Student: The target is a SiaC family regulatory phosphoprotein domain-containing protein from Bacteroidota.

Target sequence: MEKVHILPTNKTPEYLLEPKGNIKIKGRAIDESRTGIPEQVMKWIDSYLLNPADSTEVVIALEFLNSFNTIVLTSILKKMTQLIQQRRKLHIKWYYEEDDVDIFDRGEYISTVIDIPIEFIKTENISDC

Starting nanobody, numbered sequentially: QVQLQESGGGLVQPGGSLRLSCAASGFDVDDIPMGWFRQAPGKEREFVAASYSRWDITNYADSVKGRFTISTDNAKNTVYLQMNSLNSGDTAVYYCAAGKNKNVVSSRPEFYAYWGQGTQVTVSS

Predicted structure:
């Protein structure tokens, strides 16, 4: 299957989806319209889960994340948890800036809902992640 | 009821090796994030390594990468820190710690609820 790179906008994040098991979601997740992007990502994930890499790393480096897109992201990460049932490794890294309580709290909420450990990594500049 | 007991510290020459042990009781070491921290006199407590054995997660401070290895023995309910190529900068009291939240893995000490009493490592030069 092919690598997918969805370019960011000022309201939608960048997605990097690699069949080798490197997934990155970065930027700004504030658009509440039906962009079709979440559906495209879910379709790619469905195909990935048919023959996934032994280890999958998901990097989340969001400058902004509203409540609507927290639900969208939770659905994406919940689907990825099927890797655990397939006895594959899943490692989720959640970057945050120390004074951004909202980004940290949304990551902690997601970890509780999906019941998968998330590694929280403090950064001075989340755009460099 | 939760207890962590470190052992294996001591005096070692530069370039030497030590293995620290952290025996845990009251919980299973593979069910929660486990960490090693160290504190030198006059300094803040510093992250060394973390593991979450059930999830095959390990992480190391940059200053120890390639020299230190964290591991677990689930049958003995014990976490180890193998320290190689020791230098004077590694002199500190080393603490074993267990995480507050089974779903949060962090290098920050505020995310750890249970701590051992510490074991002294001294690298003489």
């Amino acid at each position: 299957m092919e690598k997918v790179h969805i370019l960011p906008t000022n309201k939608t994040p960048e997605y990097l989806l690699e069949p080798k098991g490197n997934i990155k979601i970065k930027g700004r997740a504030i658009d509440e319209s039906r962009t079709g992007i979440p559906e495209q990502v879910m379709k790619w994930i469905d195909s990935y889960l048919l023959n996934p890499a032994d280890s999958t790393e998901v990097v989340i480096a969001l400058e902004f994340l509203n409540s609507f897109n927290t639900i969208v992201l939770t659905s994406i990460l919940k689907k990825m948890t099927q890797l655990i049932q397939q006895r594959r490794k899943l490692h989720i890294k959640w970057y945050y800036e120390e004074d951004d309580v909202d980004i940290f709290d949304r990551g902690e909420y997601i970890s509780t809902v999906i019941d998968i450990p998330i590694e929280f990594i403090k950064t001075e500049n989340i755009s460099d992640c | 009821q939760v207890q962590l007991q470190e052992s294996g510290g001591g005096l070692v020459q530069p370039g030497g090796s030590l293995r620290l042990s952290c025996a845990a009781s009251g919980f299973d070491v593979d069910d929660i994030p486990m960490g090693w921290f160290r504190q030198a006199p006059g300094k803040e407590r510093e992250f060394v390594a973390a593991s979450y054995s059930r999830w095959d997660i390990t992480n190391y401070a940059d200053s120890v990468k390639g020299r230190f290895t964290i591991s677990t023995d689930n049958a003995k309910n014990t976490v180890y820190l193998q320290m190689n190529s020791l230098n004077s900068g590694d002199t500190a009291v080393y603490y074993c710690a267990a995480g507050k939240n089974k779903n949060v893995v962090s290098s920050r000490p505020e995310f750890y609820a249970y701590w051992g009493q510490g074991t002294q490592v001294t690298v003489s030069s």

Tutor: Every structure and outcome here is computed, and none has been confirmed by experiment.

Student: What does N103V do in the nanobody's CDR3?

Tutor: It is strongly disfavored by the calculation. N103 hydrogen-bonds to target D115 and the backbone of target S111, while its own backbone pairs with target I118. The mutant cannot be placed reliably, perhaps because valine branches close to the backbone and has no polar tip.

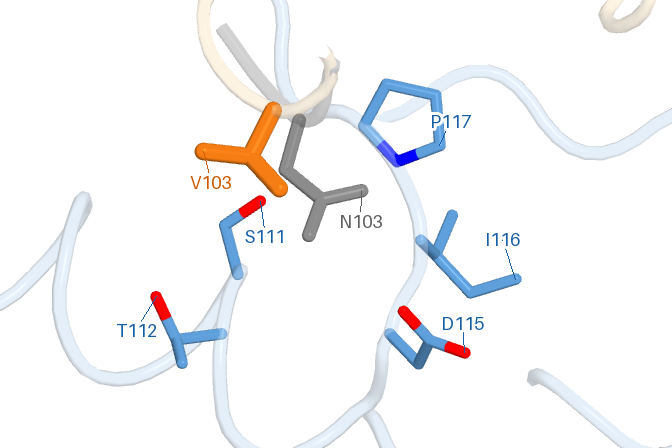
N103V near target S111, D115 and I116, with the old side chain gray, the new one orange and target residues blue. Dashes in these pictures mark polar contacts in a single prediction; only those that persist from model to model count as bonds in the text.

Student: And V104A, next door?

Tutor: Predicted binding is essentially unchanged. Alanine still rests against target F120, and binder F111 now joins it, possibly compensating for the smaller side chain. The salt bridge from binder K102 to target D115 disappears. The starting design remains the parent sequence.

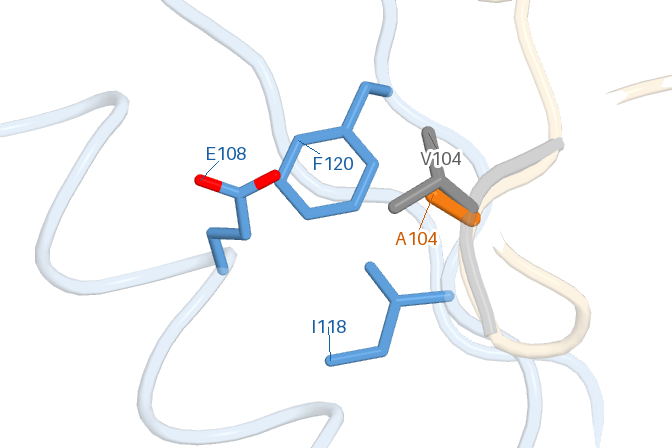
V104A beside target E108, I118 and F120.

Student: What about K102T, also in CDR3?

Tutor: That mutant is a poorer predicted binder. Short, neutral threonine gives up the salt bridge to target D115 and only grazes target P117. Lost charge pairing may contribute, although V104A loses the same bridge without a penalty.

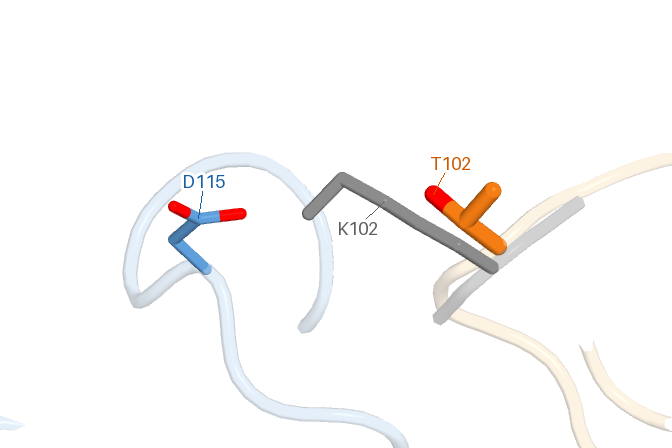
K102T beside target D115.

Student: Suppose I57N in CDR2 comes with V105K in CDR3.

Tutor: Predicted binding is sharply reduced, and no dependable complex emerges. In the parent sequence, I57 lies against target H91, while V105 touches target E119 and forms backbone hydrogen bonds with target I118 and F120. Losing either hydrophobic side chain could be responsible.

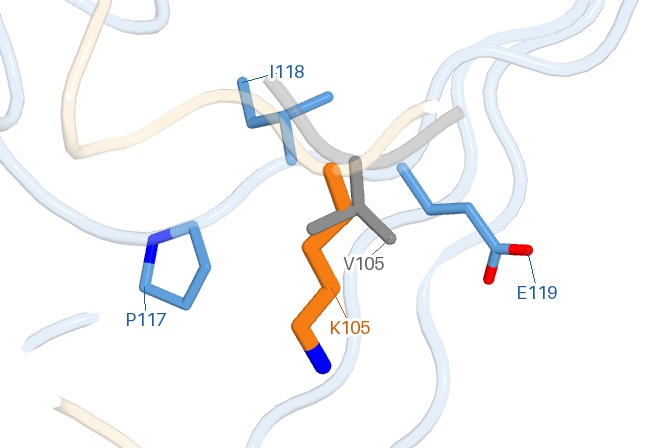
V105K near target P117, I118 and E119.

Student: How do Y52I, N101R and S106F fare together?

Tutor: They are computed to be very unfavorable. Y52 in CDR2 normally leans on target P117, while N101 and S106 in CDR3 just brush target E108 and F120, respectively. The larger CDR3 side chains might crowd the interface, but the mutant's placement is too uncertain to tell.

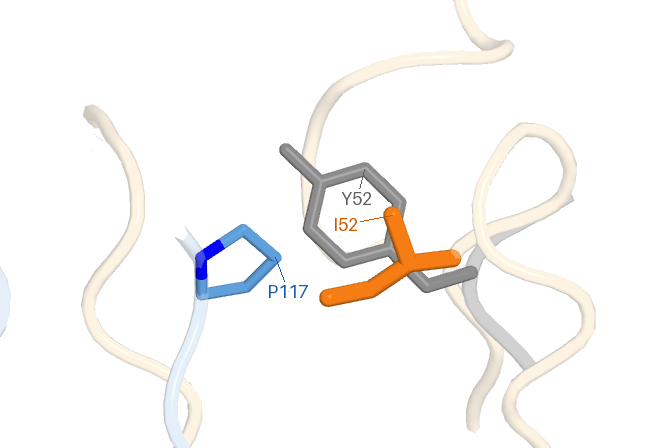
Y52I beside target P117.

Student: And Y52R with K102L and N103M?

Tutor: The calculation strongly disfavors them, again without a credible pose. They remove the ring against target P117, the charge paired with target D115, and the amide bonded to target S111 and D115. No single substitution can be blamed.

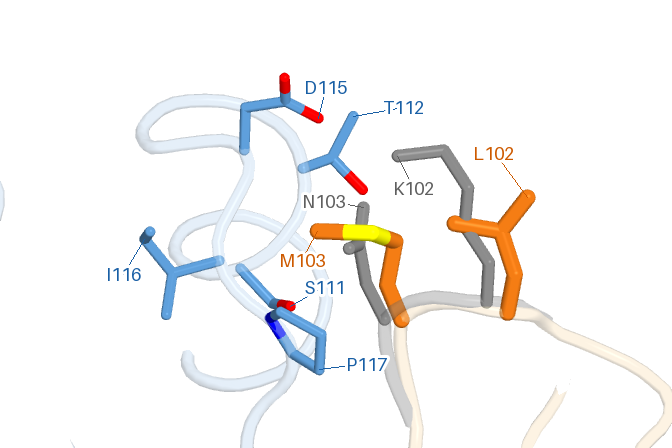
N103M and K102L near target S111, D115 and P117.

Student: What happens with N59I in CDR2?

Tutor: Predicted binding is improved. A hydrogen bond to target E119 gives way to packing against the same residue, presumably along the nonpolar stem of the glutamate. Binder N103 also gains a hydrogen bond through its backbone to target S111. This mutant becomes the parent sequence.

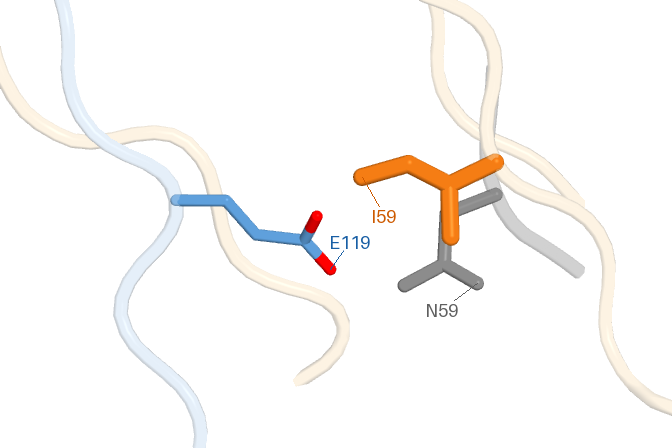
N59I beside target E119.

Student: From there, what about W55Y, I59N and R108E?

Tutor: The calculation finds little difference, so the parent sequence stays. In CDR2, Y55 keeps tryptophan's contacts with target I116 and P117 but loses target I84, and N59 regains its hydrogen bond to target E119. In CDR3, binder E108 replaces a like-charge encounter with target K122 by a salt bridge. That gain may offset the reversal of N59I.

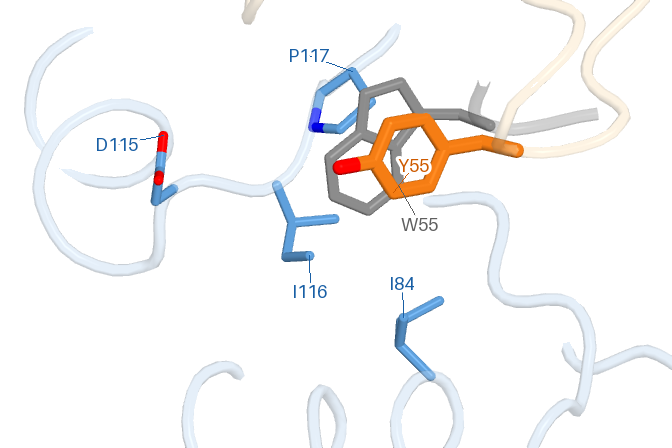
W55Y near target I84, I116 and P117.

Student: What does R108I do alone?

Tutor: It is computed to be unfavorable. Isoleucine still touches target K122 and removes the apparent repulsion, so the contacts do not explain the loss. This position may prefer a polar side chain.

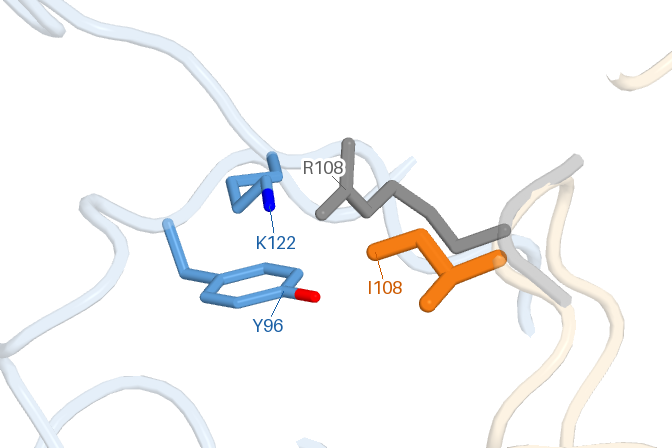
R108I beside target Y96 and K122.

Student: How about K102V with V104Y?

Tutor: This is a much poorer predicted binder. Y104 hydrogen-bonds to target E108 and lies against it and target F120. However, V102 cannot form the salt bridge to target D115, and binder N103 loses its packing with target S111. The bulky ring may displace the loop, though its effect is not isolated.

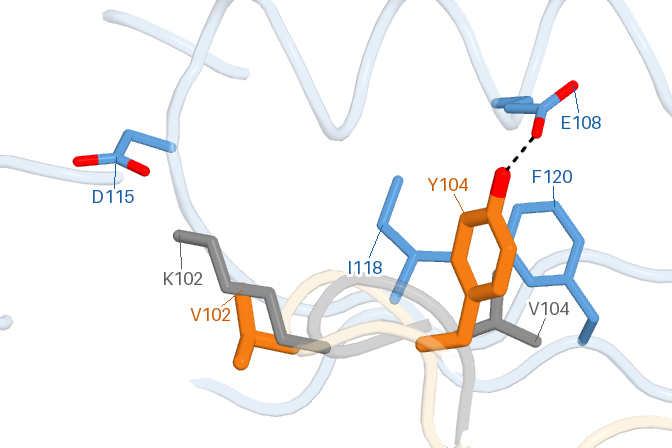
V104Y and K102V near target E108, D115 and F120.

Student: And W55G by itself?

Tutor: Predicted binding is reduced. Tryptophan covers a hydrophobic patch formed by target I84, I116 and P117, whereas glycine only skims target L90 and P117. Binder N103 gains contact with target D115, but that apparently cannot make up for the ring in this sequence.

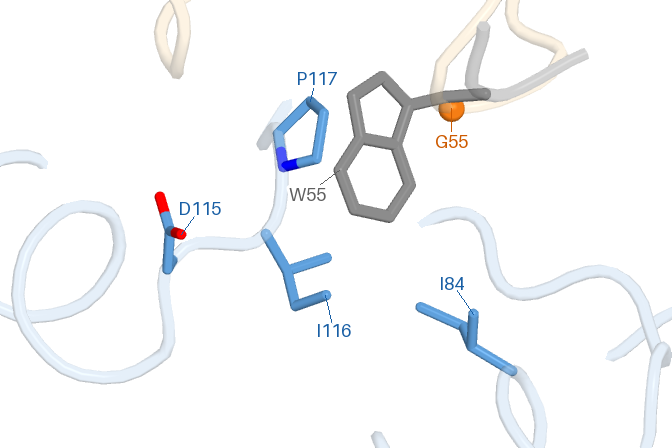
W55G near target I84, I116 and P117.

Student: What of N101L, N103D and S106G, all in CDR3?

Tutor: Together they are heavily disfavored by the calculation. L101 loses the hydrogen bond that N101 makes to target E108 in the parent sequence, and G106 hardly meets the target. D103 keeps its backbone bonds and adds a hydrogen bond to target T112, but the bridge from binder K102 to target D115 goes. Extra negative charge near this acidic surface is one possible cause.

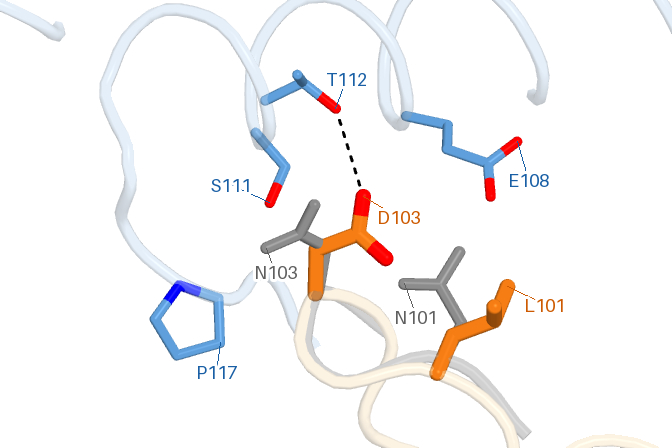
N103D and N101L near target E108, S111 and T112.

Student: What if Y52R, W55G and R108E are combined?

Tutor: The mutant is a better predicted binder and becomes the parent sequence. R52 retains contact with target P117, and binder E108 forms a salt bridge with target K122. G55 gives up most of the hydrophobic patch, but binder I57 now nestles against target P117 and I118. Since W55G alone is unfavorable, its effect is either outweighed or altered by its companions.

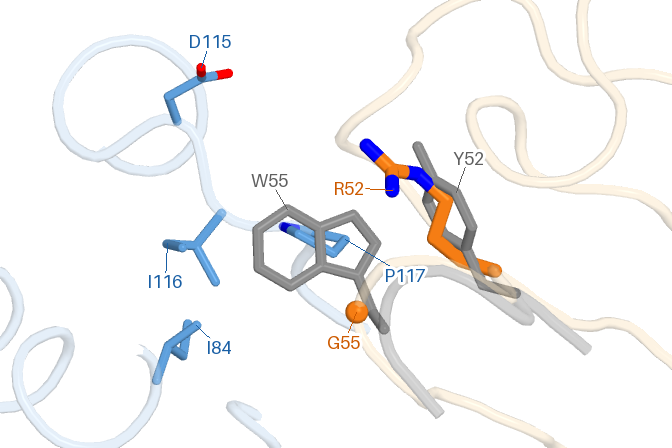
W55G and Y52R near target I84, I116 and P117.

Student: In that background, what does N103D do alone?

Tutor: The calculation disfavors it. Backbone pairing with target I118 survives, but the hydrogen bonds to target S111 and D115 vanish, along with packing against target I116 and P117. Aspartate cannot donate hydrogen bonds as the amide does, and its charge probably repels target D115.

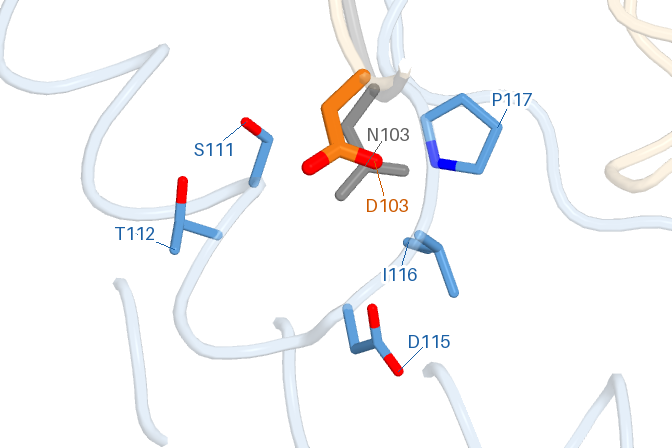
N103D near target S111, D115, I116 and P117.

Student: And R54Y in CDR2?

Tutor: Predicted binding stays about the same. Arginine scarcely reaches target P117, while tyrosine settles against target I116 and P117. The added contact brings no clear benefit, so R54 stays.

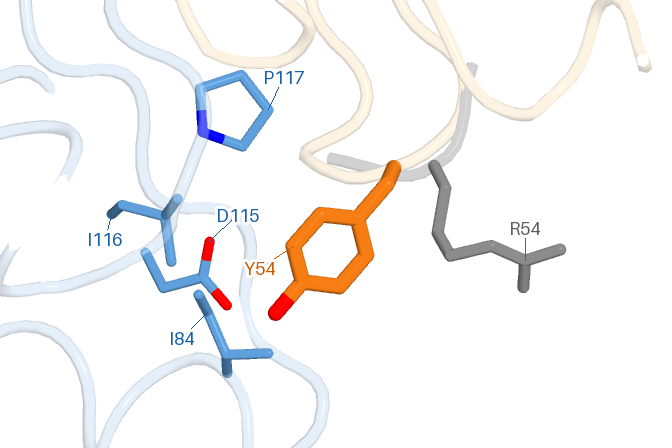
R54Y near target I116 and P117.

Student: What about N103Y with F111K in CDR3?

Tutor: The pair is favored by the calculation and is carried forward. Y103 spreads across target S111, T112, D115 and P117, keeping a hydrogen bond to target D115 and backbone pairing with target I118. K111 touches target F104, as phenylalanine does. Binder V104 also reaches target F104, and binder E110 forms a salt bridge with target K122, although binder K102 loses its bridge. Tyrosine plausibly suits the site by combining a broad surface with a hydrogen-bond donor, but neither substitution is assessed alone.

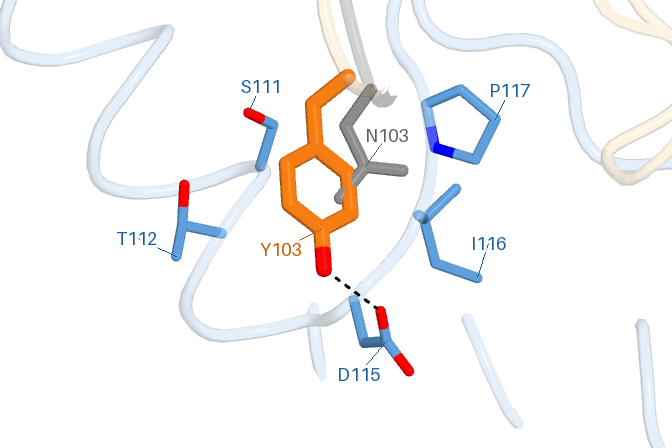
N103Y near target S111, T112, D115 and P117.

Student: How do G55W and V105K fare together?

Tutor: Predicted binding is greatly reduced, with no trustworthy placement. G55 makes only glancing contact with target P117, and the restored tryptophan might no longer fit. V105 pairs its backbone with target I118 and F120, and lysine might disturb that arrangement. Both mutants containing V105K fare badly, which casts suspicion on it without isolating it.

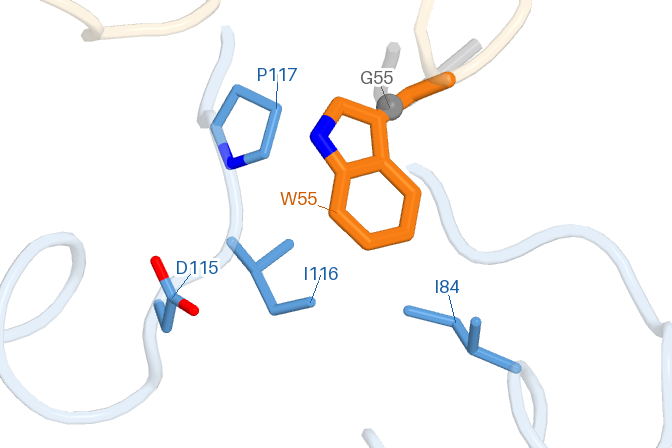
G55W overlaid on the parent sequence's pose, near target I84, I116 and P117.

Student: Which design comes out best overall?

Tutor: The one carrying Y52R, W55G, N59I, N103Y, R108E and F111K. It is a far better predicted binder than the starting design, with a confidently modelled interface.

Final sequence: QVQLQESGGGLVQPGGSLRLSCAASGFDVDDIPMGWFRQAPGKEREFVAASRSRGDITIYADSVKGRFTISTDNAKNTVYLQMNSLNSGDTAVYYCAAGKNKYVVSSEPEKYAYWGQGTQVTVSS

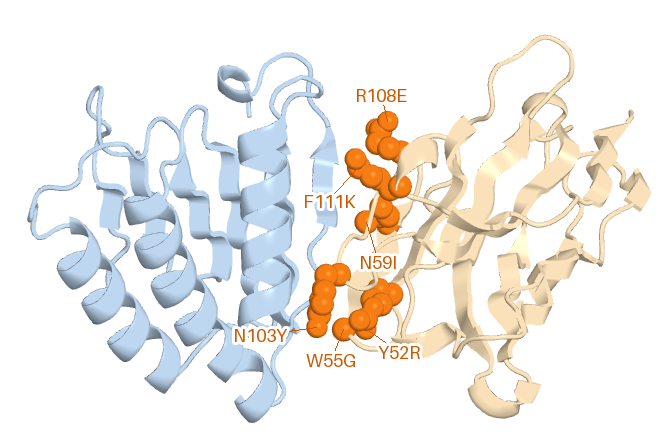
The whole final complex, with the target pale blue, the binder pale orange and side chains that differ from the start as orange spheres.

Student: So what does this target want from a binder?

Tutor: The predictions favor a CDR3 whose backbone, at positions 103 and 105, pairs with target I118 and F120. Position 103 appears to suit a neutral hydrogen-bond donor toward target D115, either asparagine or, alongside K111, tyrosine. Small hydrophobic side chains fit at 104 and 105, and N101 supplies a hydrogen bond to target E108. Acidic residues at binder 108 and 110 complement target K122.

In CDR2, the predictions favor isoleucine at 59 against target E119, with I57 and R52 covering target P117. Glycine at 55 is favored only in combination with R52 and E108.

They argue against valine or aspartate at 103, threonine at 102 and isoleucine at 108. Lysine at 105 and tyrosine at 104 also warrant caution, though the evidence against them comes only from combined substitutions.